# Reshaping a minibinder against a Rotaria UBC core domain

A phenylalanine on a surface loop marked the site on our target, a UBC core domain-containing protein from Rotaria. Nearby lay a helix bearing a second phenylalanine and several arginines, and a loop carrying tryptophan and proline.

Target sequence: MMTTRMFAERCCRRDLGEIKDNNNSSIIFVEPIDGDCLHLEAAITGPVSTPYENGILFIDLKLPEEFPFSPPQSIIFKHDIMHPNVNEINEFRSEISKQEFWSPTMTIRSILEHVWARLAIPGGDS

Starting minibinder, 86 residues: NEVELPPELRKIKVEVPVSEGSAPADGEPADATLKVIRARQEGDRLILRMTFVAENGSEQEVTLSLPIEKVSGSFLRHFRERLAAQ

Folding the sequences together gives this model.
Amino acid sequence: MMTTRMFAERCCRRDLGEIKDNNNSSIIFVEPIDGDCLHLEAAITGPVSTPYENGILFIDLKLPEEFPFSPPQSIIFKHDIMHPNVNEINEFRSEISKQEFWSPTMTIRSILEHVWARLAIPGGDS
Amino acid sequence: NEVELPPELRKIKVEVPVSEGSAPADGEPADATLKVIRARQEGDRLILRMTFVAENGSEQEVTLSLPIEKVSGSFLRHFRERLAAQ
């Protein structure tokens, strides 16, 4: 029996490979931190017509050992950002972080694209 | 009772070792797509049996045990709906 964490790591590696092969998006890079493929550093572009336009937003993304069957543990901007979906510790919050709304068909790309989309059009949290 | 979950979950993809025969693969990893997923509940755990198929047609079965409290609500609804339909 493969461990749950081993399976999550294989899903993560597949997702990272897909991002590298298809770099025609708002995602600049995604890489493991200290070799831990469930703890990722990502960079995304700031959406046009927002305060973040022409900027780069750095994200600390922690995935659970049950990925993709459980939502991300945390999505934290590595700098101060003022946004309705971002709390006082720079944590991004939306419906995708809630177990009742998370779909296991979500990928690392779709997580980051969701963050990007919410920066442009806020909503889906409290 | 073990139930088969719906085909929309076939979008789940994973890297698997590719091998010929029954021995554990130690070769170059390949992308594989979920062919079928079955689930059953054992106490507070959800047991998933998944078959993945690589582009060359080789298959690998993966079995996971997940704490049911951590499983996404949308996924758990698929399970409950299929269980009720039996």

All structures and binding effects here were computed, and experiments might tell a different story.

The binder's strands covered target Phe7 and Phe69, while a loop and the start of its helix hydrogen-bonded to target Phe69, Ser70, Gln99 and Trp102. Each mutant was made from the best design so far, the incumbent. Substitutions always refer to the binder.

## Glu15Pro, Ser65Asn, Leu66Tyr and Lys70Ala

Glu15 lay against target Arg13 and Arg14, Ser65 grazed Thr4, Leu66 touched Glu66 and Phe69, and Lys70 paired with Glu66. The mutant's predicted affinity sank far below the incumbent's. Pro15 left those arginines, and Ala70 could not form the salt bridge. Proline may also have disturbed its strand, though no single cause was isolated.

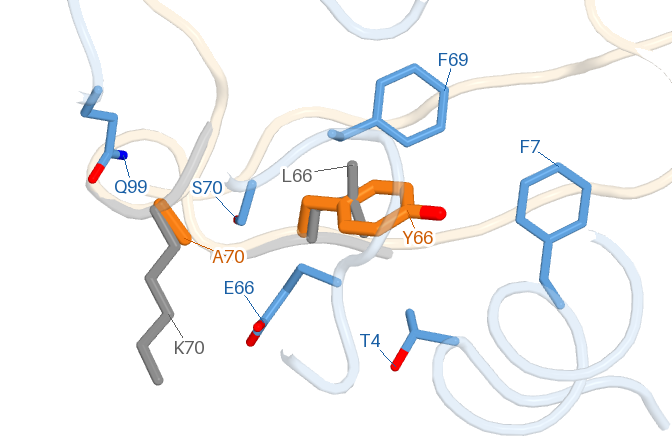
Lys70Ala and Leu66Tyr, with old side chains in gray, new ones in orange, and target residues including Thr4, Glu66 and Phe69 in blue. In every panel, a dashed line is a polar contact in that particular model; the text goes by what most predictions agree on, which may be fewer bonds.

## Arg77Phe

Arg77, on the binder's helix, only brushed target Glu100. The mutant was expected to bind about as tightly as the incumbent. Phe77 found no lasting contact, suggesting a peripheral position, and was not kept.

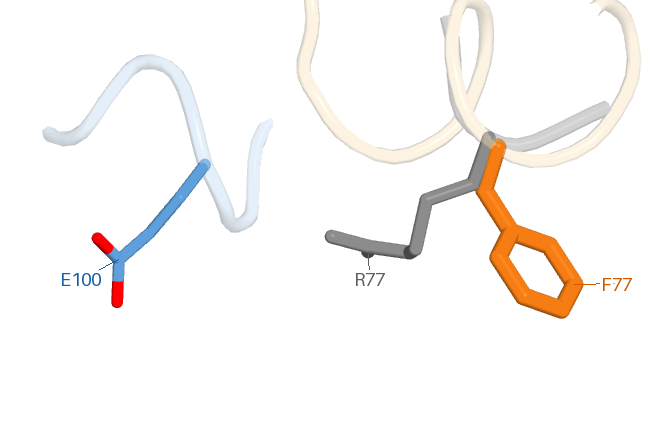
Arg77Phe beside target Glu100.

## Leu64Phe

Leu64, on the fifth strand, rested against target Phe7. With Leu64Phe, modelled affinity fell. The ring reached target Thr4 and Phe69 as well, while binder Lys70 lost its salt bridge. The added bulk may have shifted the fit despite making more contact.

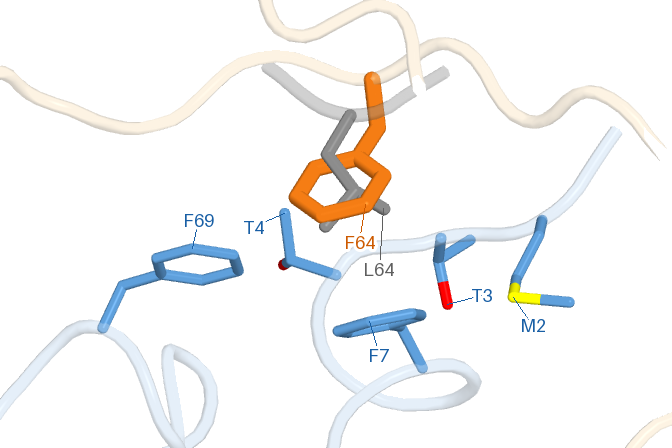
Leu64Phe among target Thr4, Phe7 and Phe69.

## Lys11Ile, Ile12Val, Glu15Arg and Pro17Glu

Lys11 had no steady partner, Ile12 skimmed target Phe69 and Pro104, and Glu15 and Pro17 leaned on the target's helical arginines. The predicted effect on binding was neutral, and the incumbent stayed. Arg15 and Glu17 kept only glancing contacts, so the original packing there may have contributed little.

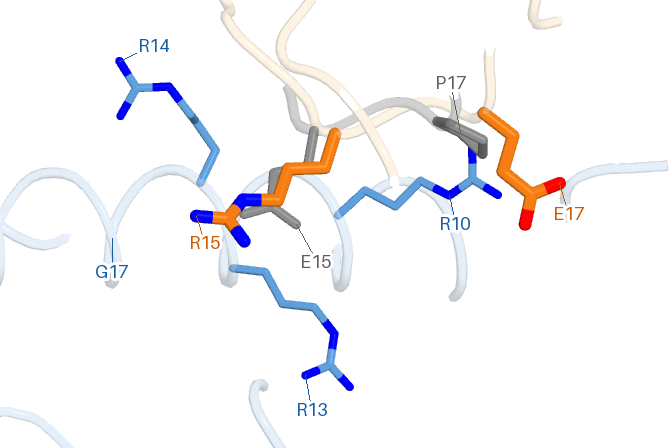
Glu15Arg and Pro17Glu near target Arg10, Arg13 and Arg14.

## Ser74Thr

Ser74, near the start of the binder's helix, hydrogen-bonded to the backbone of target Trp102. The mutant's computed affinity rose above the incumbent's, and the substitution was carried forward. Thr74 preserved that bond and also met target Phe101. Threonine's extra methyl group probably added nonpolar packing while its hydroxyl did the same job as before.

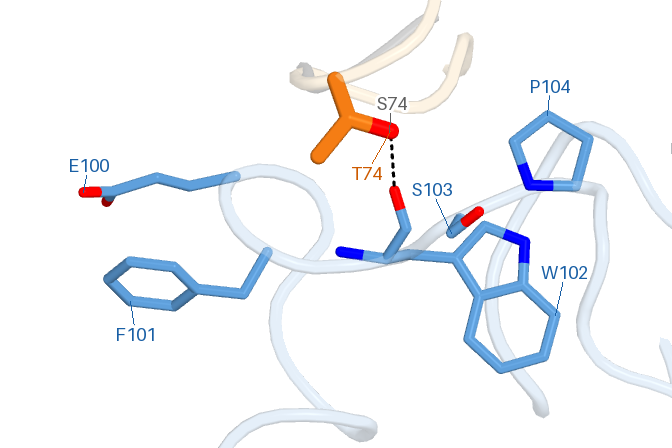
Ser74Thr with target Phe101 and Trp102.

## Arg10Ile

In the new incumbent, binder Arg10 touched target Cys11 and formed a salt bridge with Asp15. The mutant was predicted to hold the target about as tightly, and was set aside. Ile10 lay against target Phe69 instead, perhaps trading a charge pair for hydrophobic contact of similar worth.

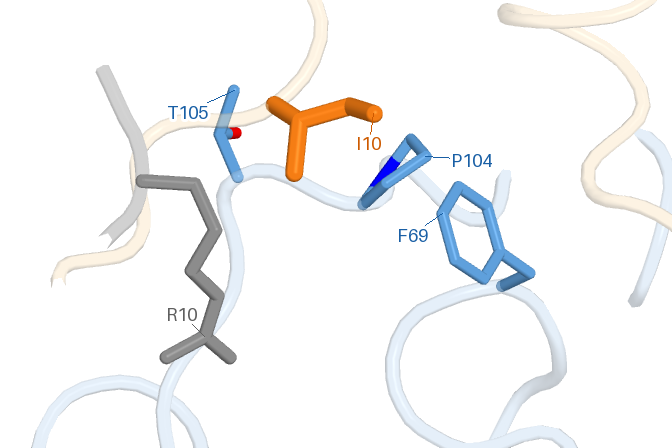
Arg10Ile near target Phe69 and Pro104, with the old binder laid onto the new pose.

## Arg10His, Ile12Trp, Asp31Gln and Val71Leu

Binder Arg10 and Asp31 paired with target Asp15 and Arg14, respectively. Ile12 sat against the target's Phe7 helix, and the Val71 backbone bonded to target Gln99. With these substitutions, predicted affinity dropped. Both salt bridges vanished, while Trp12 and Leu71 reached target Phe69. The new packing apparently did not repay what was lost along the helix.

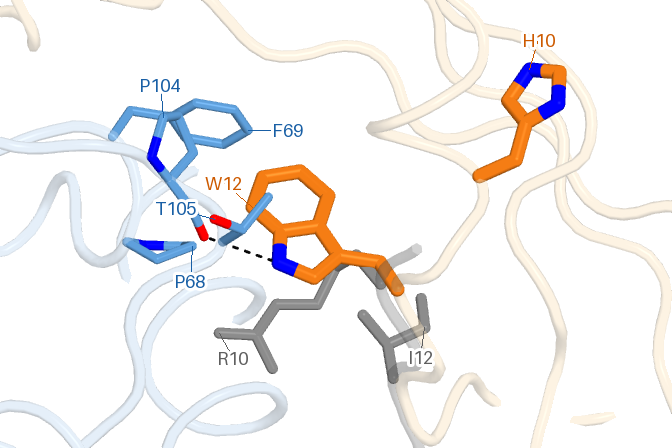
Ile12Trp and Arg10His near target Pro68, Phe69 and Pro104, with the old binder superposed on the new pose.

## Glu8Thr, Leu64Tyr, Ile68Ala and Ser72Ala

Glu8 touched target Thr105, Leu64 met Thr4, Phe7 and Phe69, Ile68 grazed Gln99, and Ser72 bonded to the backbones of Phe69 and Trp102. The computed effect was a large reduction in binding. No reliable pose emerged, so crowding by Tyr64 and loss of the Ser72 hydroxyl remained only plausible explanations.

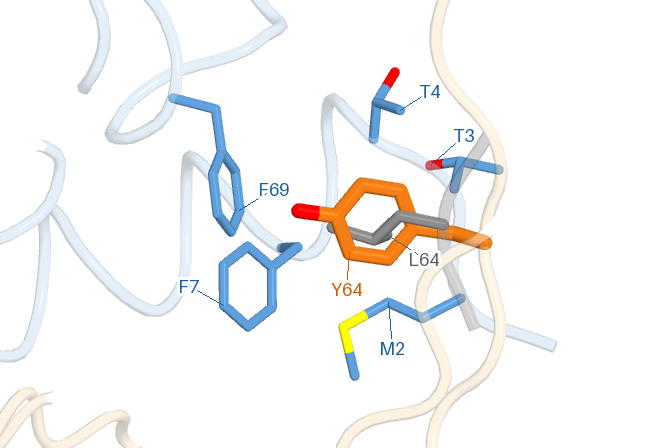
Leu64Tyr with target Thr4, Phe7 and Phe69.

## Lys11Arg, Glu69Asp, Lys70Asn and Thr74Val

Lys11 lay near target Arg14, the Glu69 backbone bonded to Gln99, Lys70 paired with Glu66, and Thr74 engaged Phe101 and Trp102. The mutant's modelled affinity sank below the incumbent's. Asn70 replaced the salt bridge with a hydrogen bond. Val74 left target Phe101 and, lacking a hydroxyl, bonded to Trp102 only through its backbone. Either change could have contributed, as could the loss of binder Arg10's salt bridge.

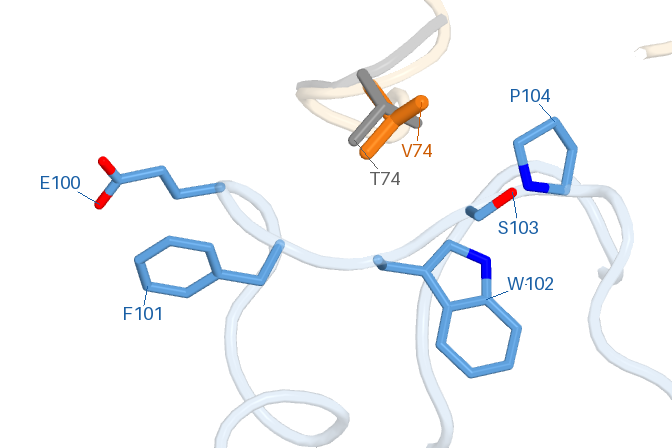
Thr74Val beside target Phe101, Trp102 and Ser103.

## Val16Leu

Val16, on the second strand, made no consistent target contact. The mutant was expected to bind about as well as the incumbent, which stayed. The longer leucine reached target Met2, but contact with a possibly mobile chain end seemed worth little alone.

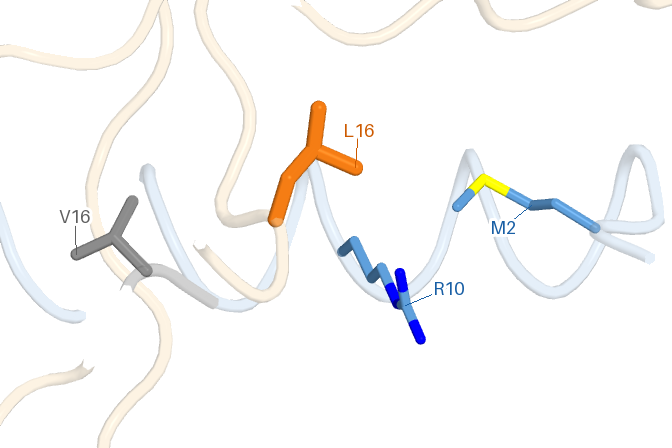
Val16Leu near target Met2 and Arg10, with the old binder laid onto the new pose.

## Leu9Lys, Arg10Ile, Lys13Glu and Val16Leu

Leu9 and Val16 lacked steady partners, binder Arg10 paired with target Asp15, and Lys13 lay against target Arg13 and Arg14. With all four substitutions, predicted affinity rose, and this mutant became the incumbent.

Glu13 formed a salt bridge with target Arg14, Ile10 met Pro104, Leu16 reached Met2, and Lys9 brushed Thr105. Turning a positive charge negative beside arginines was the most appealing explanation, since Arg10Ile and Val16Leu had each been neutral alone. Lys13Glu was never isolated, however, and the substitutions may have cooperated.

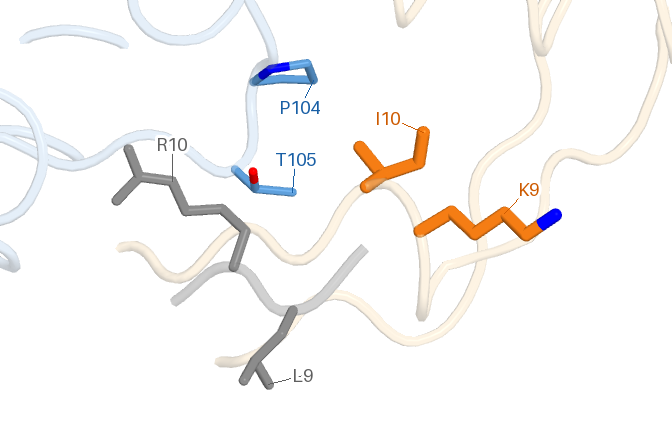
Arg10Ile and Leu9Lys near target Pro104 and Thr105, with the old binder superposed on the new pose.

## Pro29Lys, Gln60Glu, Phe75Ile and Arg77Met

Of these residues only Phe75 had steady contacts, with target Phe69 and Pro104. The predicted effect on binding was neutral, and nothing was carried forward. Ile75 kept both partners, suggesting that an aromatic ring was unnecessary. Binder Lys70 lost its salt bridge without an evident net cost.

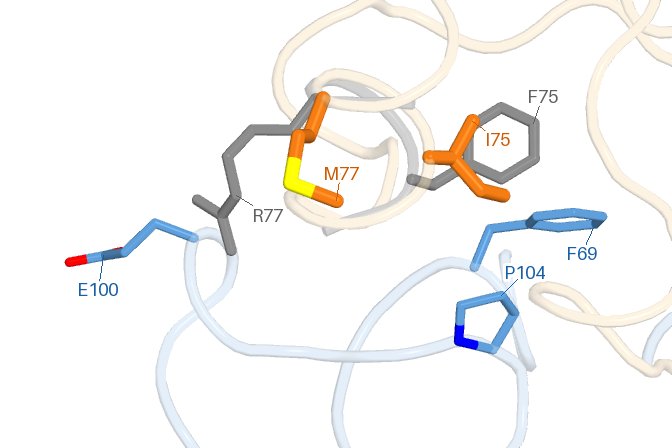
Phe75Ile and Arg77Met with target Phe69, Glu100 and Pro104.

## Phe75Ala

Here the ring resting on target Phe69 and Pro104 was removed outright. The mutant's computed affinity stayed about level, leaving the incumbent in place. Ala75 scarcely reached target Pro104, and the Lys70 salt bridge again disappeared. Either these contacts mattered little, or new ones, such as binder Ile12 against target Phe7, compensated.

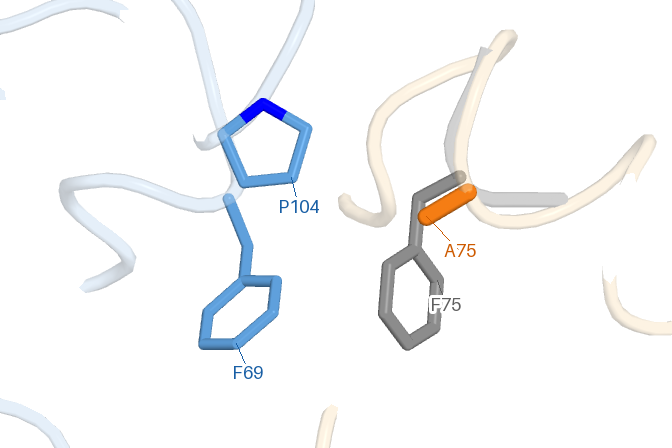
Phe75Ala beside target Phe69 and Pro104.

## Glu15Val

Glu15 leaned on target Arg14 and shared a backbone hydrogen bond with target Arg10. The mutant was expected to bind about as tightly as the incumbent, and was not kept. Valine preserved both interactions, which apparently needed no negative charge.

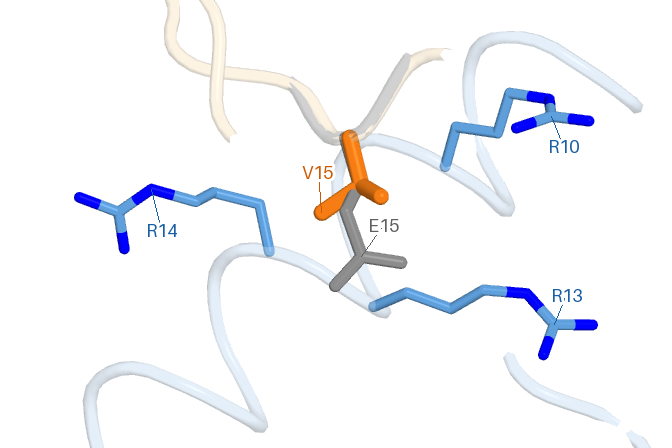
Glu15Val among target Arg10, Arg13 and Arg14.

## Lys9Ser, Leu48Tyr, Lys70Asn and Arg77Tyr

Leu48 covered target Phe69 and Lys70 paired with Glu66, whereas Lys9 and Arg77 made little or no contact. With these substitutions, modelled affinity fell sharply. Tyr48 still touched target Phe69 and Asn70 hydrogen-bonded to Glu66, but binder Thr74 lost its packing against Phe101 and Trp102. A larger, more polar residue at position 48 may have unsettled the fit, though its share could not be separated.

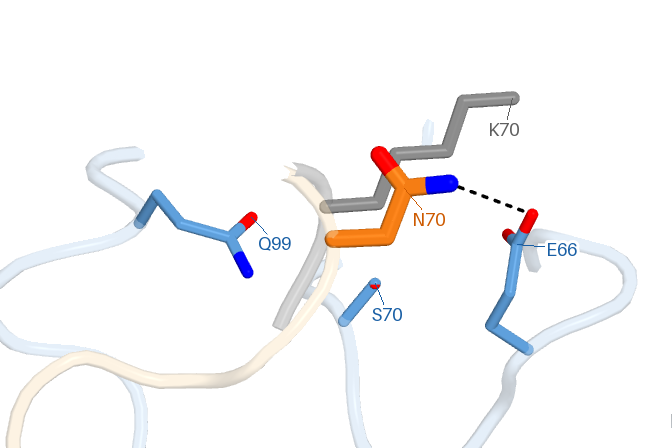
Lys70Asn with target Glu66, Ser70 and Gln99.

## Leu64Thr, Glu69Asn, Lys70Thr and Val71His

Leu64 rested on target Phe7, Lys70 paired with Glu66, and the Glu69 and Val71 backbones bonded to Gln99. The mutant's predicted affinity dropped far below the incumbent's. Thr64 left target Phe7 for the backbones of Met2 and Thr4, while the substituted loop residues lost their salt bridge and Gln99 bonds. Disturbing both the hydrophobic patch and the loop probably explained the size of the fall.

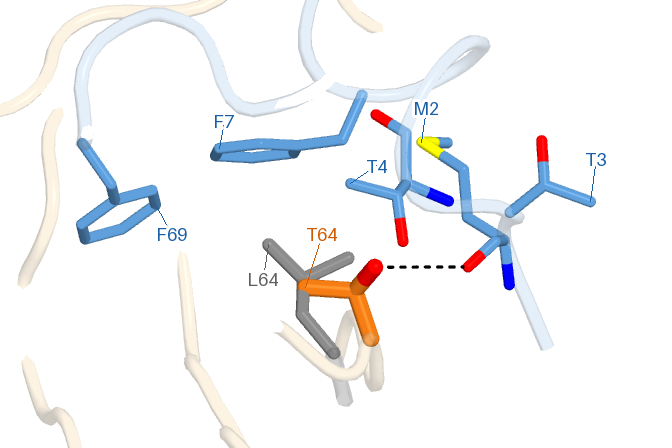
Leu64Thr near target Met2, Thr4 and Phe7.

## Val62Ile

Val62, on the fifth strand, touched target Met2 and Phe7. The computed effect on binding was neutral, so valine stayed. Ile62 had the same partners, suggesting room for another carbon but little to gain from it.

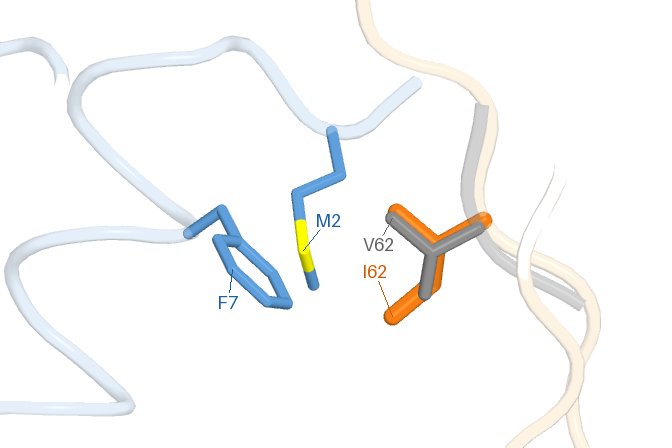
Val62Ile beside target Met2 and Phe7.

## Glu13Gln, Glu15Val, Asp31Tyr and Phe75Tyr

All three acidic residues contacted target Arg14, Glu13 through a salt bridge, while Phe75 met target Phe69 and Pro104. The mutant was expected to bind far more weakly than the incumbent. These positions kept their packing, but Gln13 offered a hydrogen bond in place of the salt bridge. Since Glu15Val alone had been tolerated, removing all three negative charges seemed a likely cause, although the tyrosines may also have interfered.

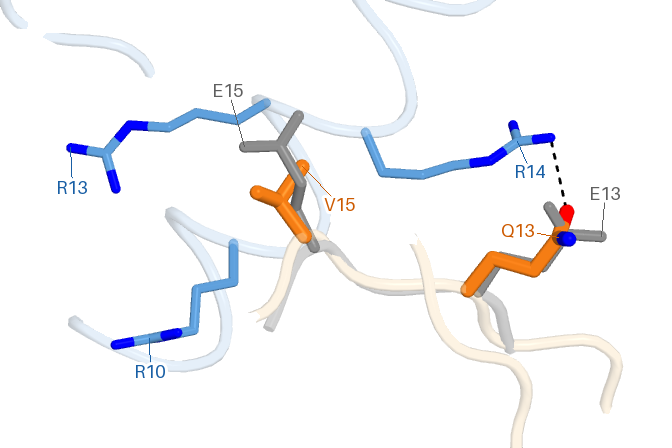
Glu15Val and Glu13Gln with target Arg10, Arg13 and Arg14.

## The final design and what the target wants

The best design combined Ser74Thr with Leu9Lys, Arg10Ile, Lys13Glu and Val16Leu, and was predicted to bind far better than the start.

Final sequence: NEVELPPEKIKIEVELPVSEGSAPADGEPADATLKVIRARQEGDRLILRMTFVAENGSEQEVTLSLPIEKVSGTFLRHFRERLAAQ

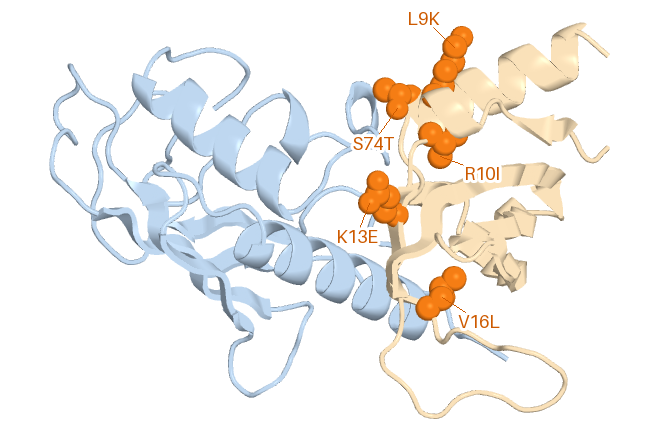
The final complex, with the target pale blue, the binder pale orange, and side chains that differ from the start as orange spheres.

The predictions favored a nonpolar sheet over target Phe7 and Phe69, built from binder Ile12, Val14, Leu48, Met50, Phe52, Val62, Leu64 and Leu66. Leucine suited position 64 best among the residues tried. Beside the sheet, they favored intact backbone hydrogen bonds from binder residues 69 to 74, with small hydroxyl side chains facing target Trp102: serine at 72 and, on firmer evidence, threonine at 74. Near target Arg14 they favored negative charge, particularly glutamate at 13.

Lys70 looked worth keeping, since every mutant replacing it fared worse, although all carried other substitutions and its salt bridge sometimes vanished harmlessly. Binder positions 15, 62, 75 and 77 tolerated the single substitutions tried. The predictions argued against aromatic bulk at 64 and, less directly, against threonine there, tyrosine at 48, proline at 15, and stripping away the acids around target Arg14.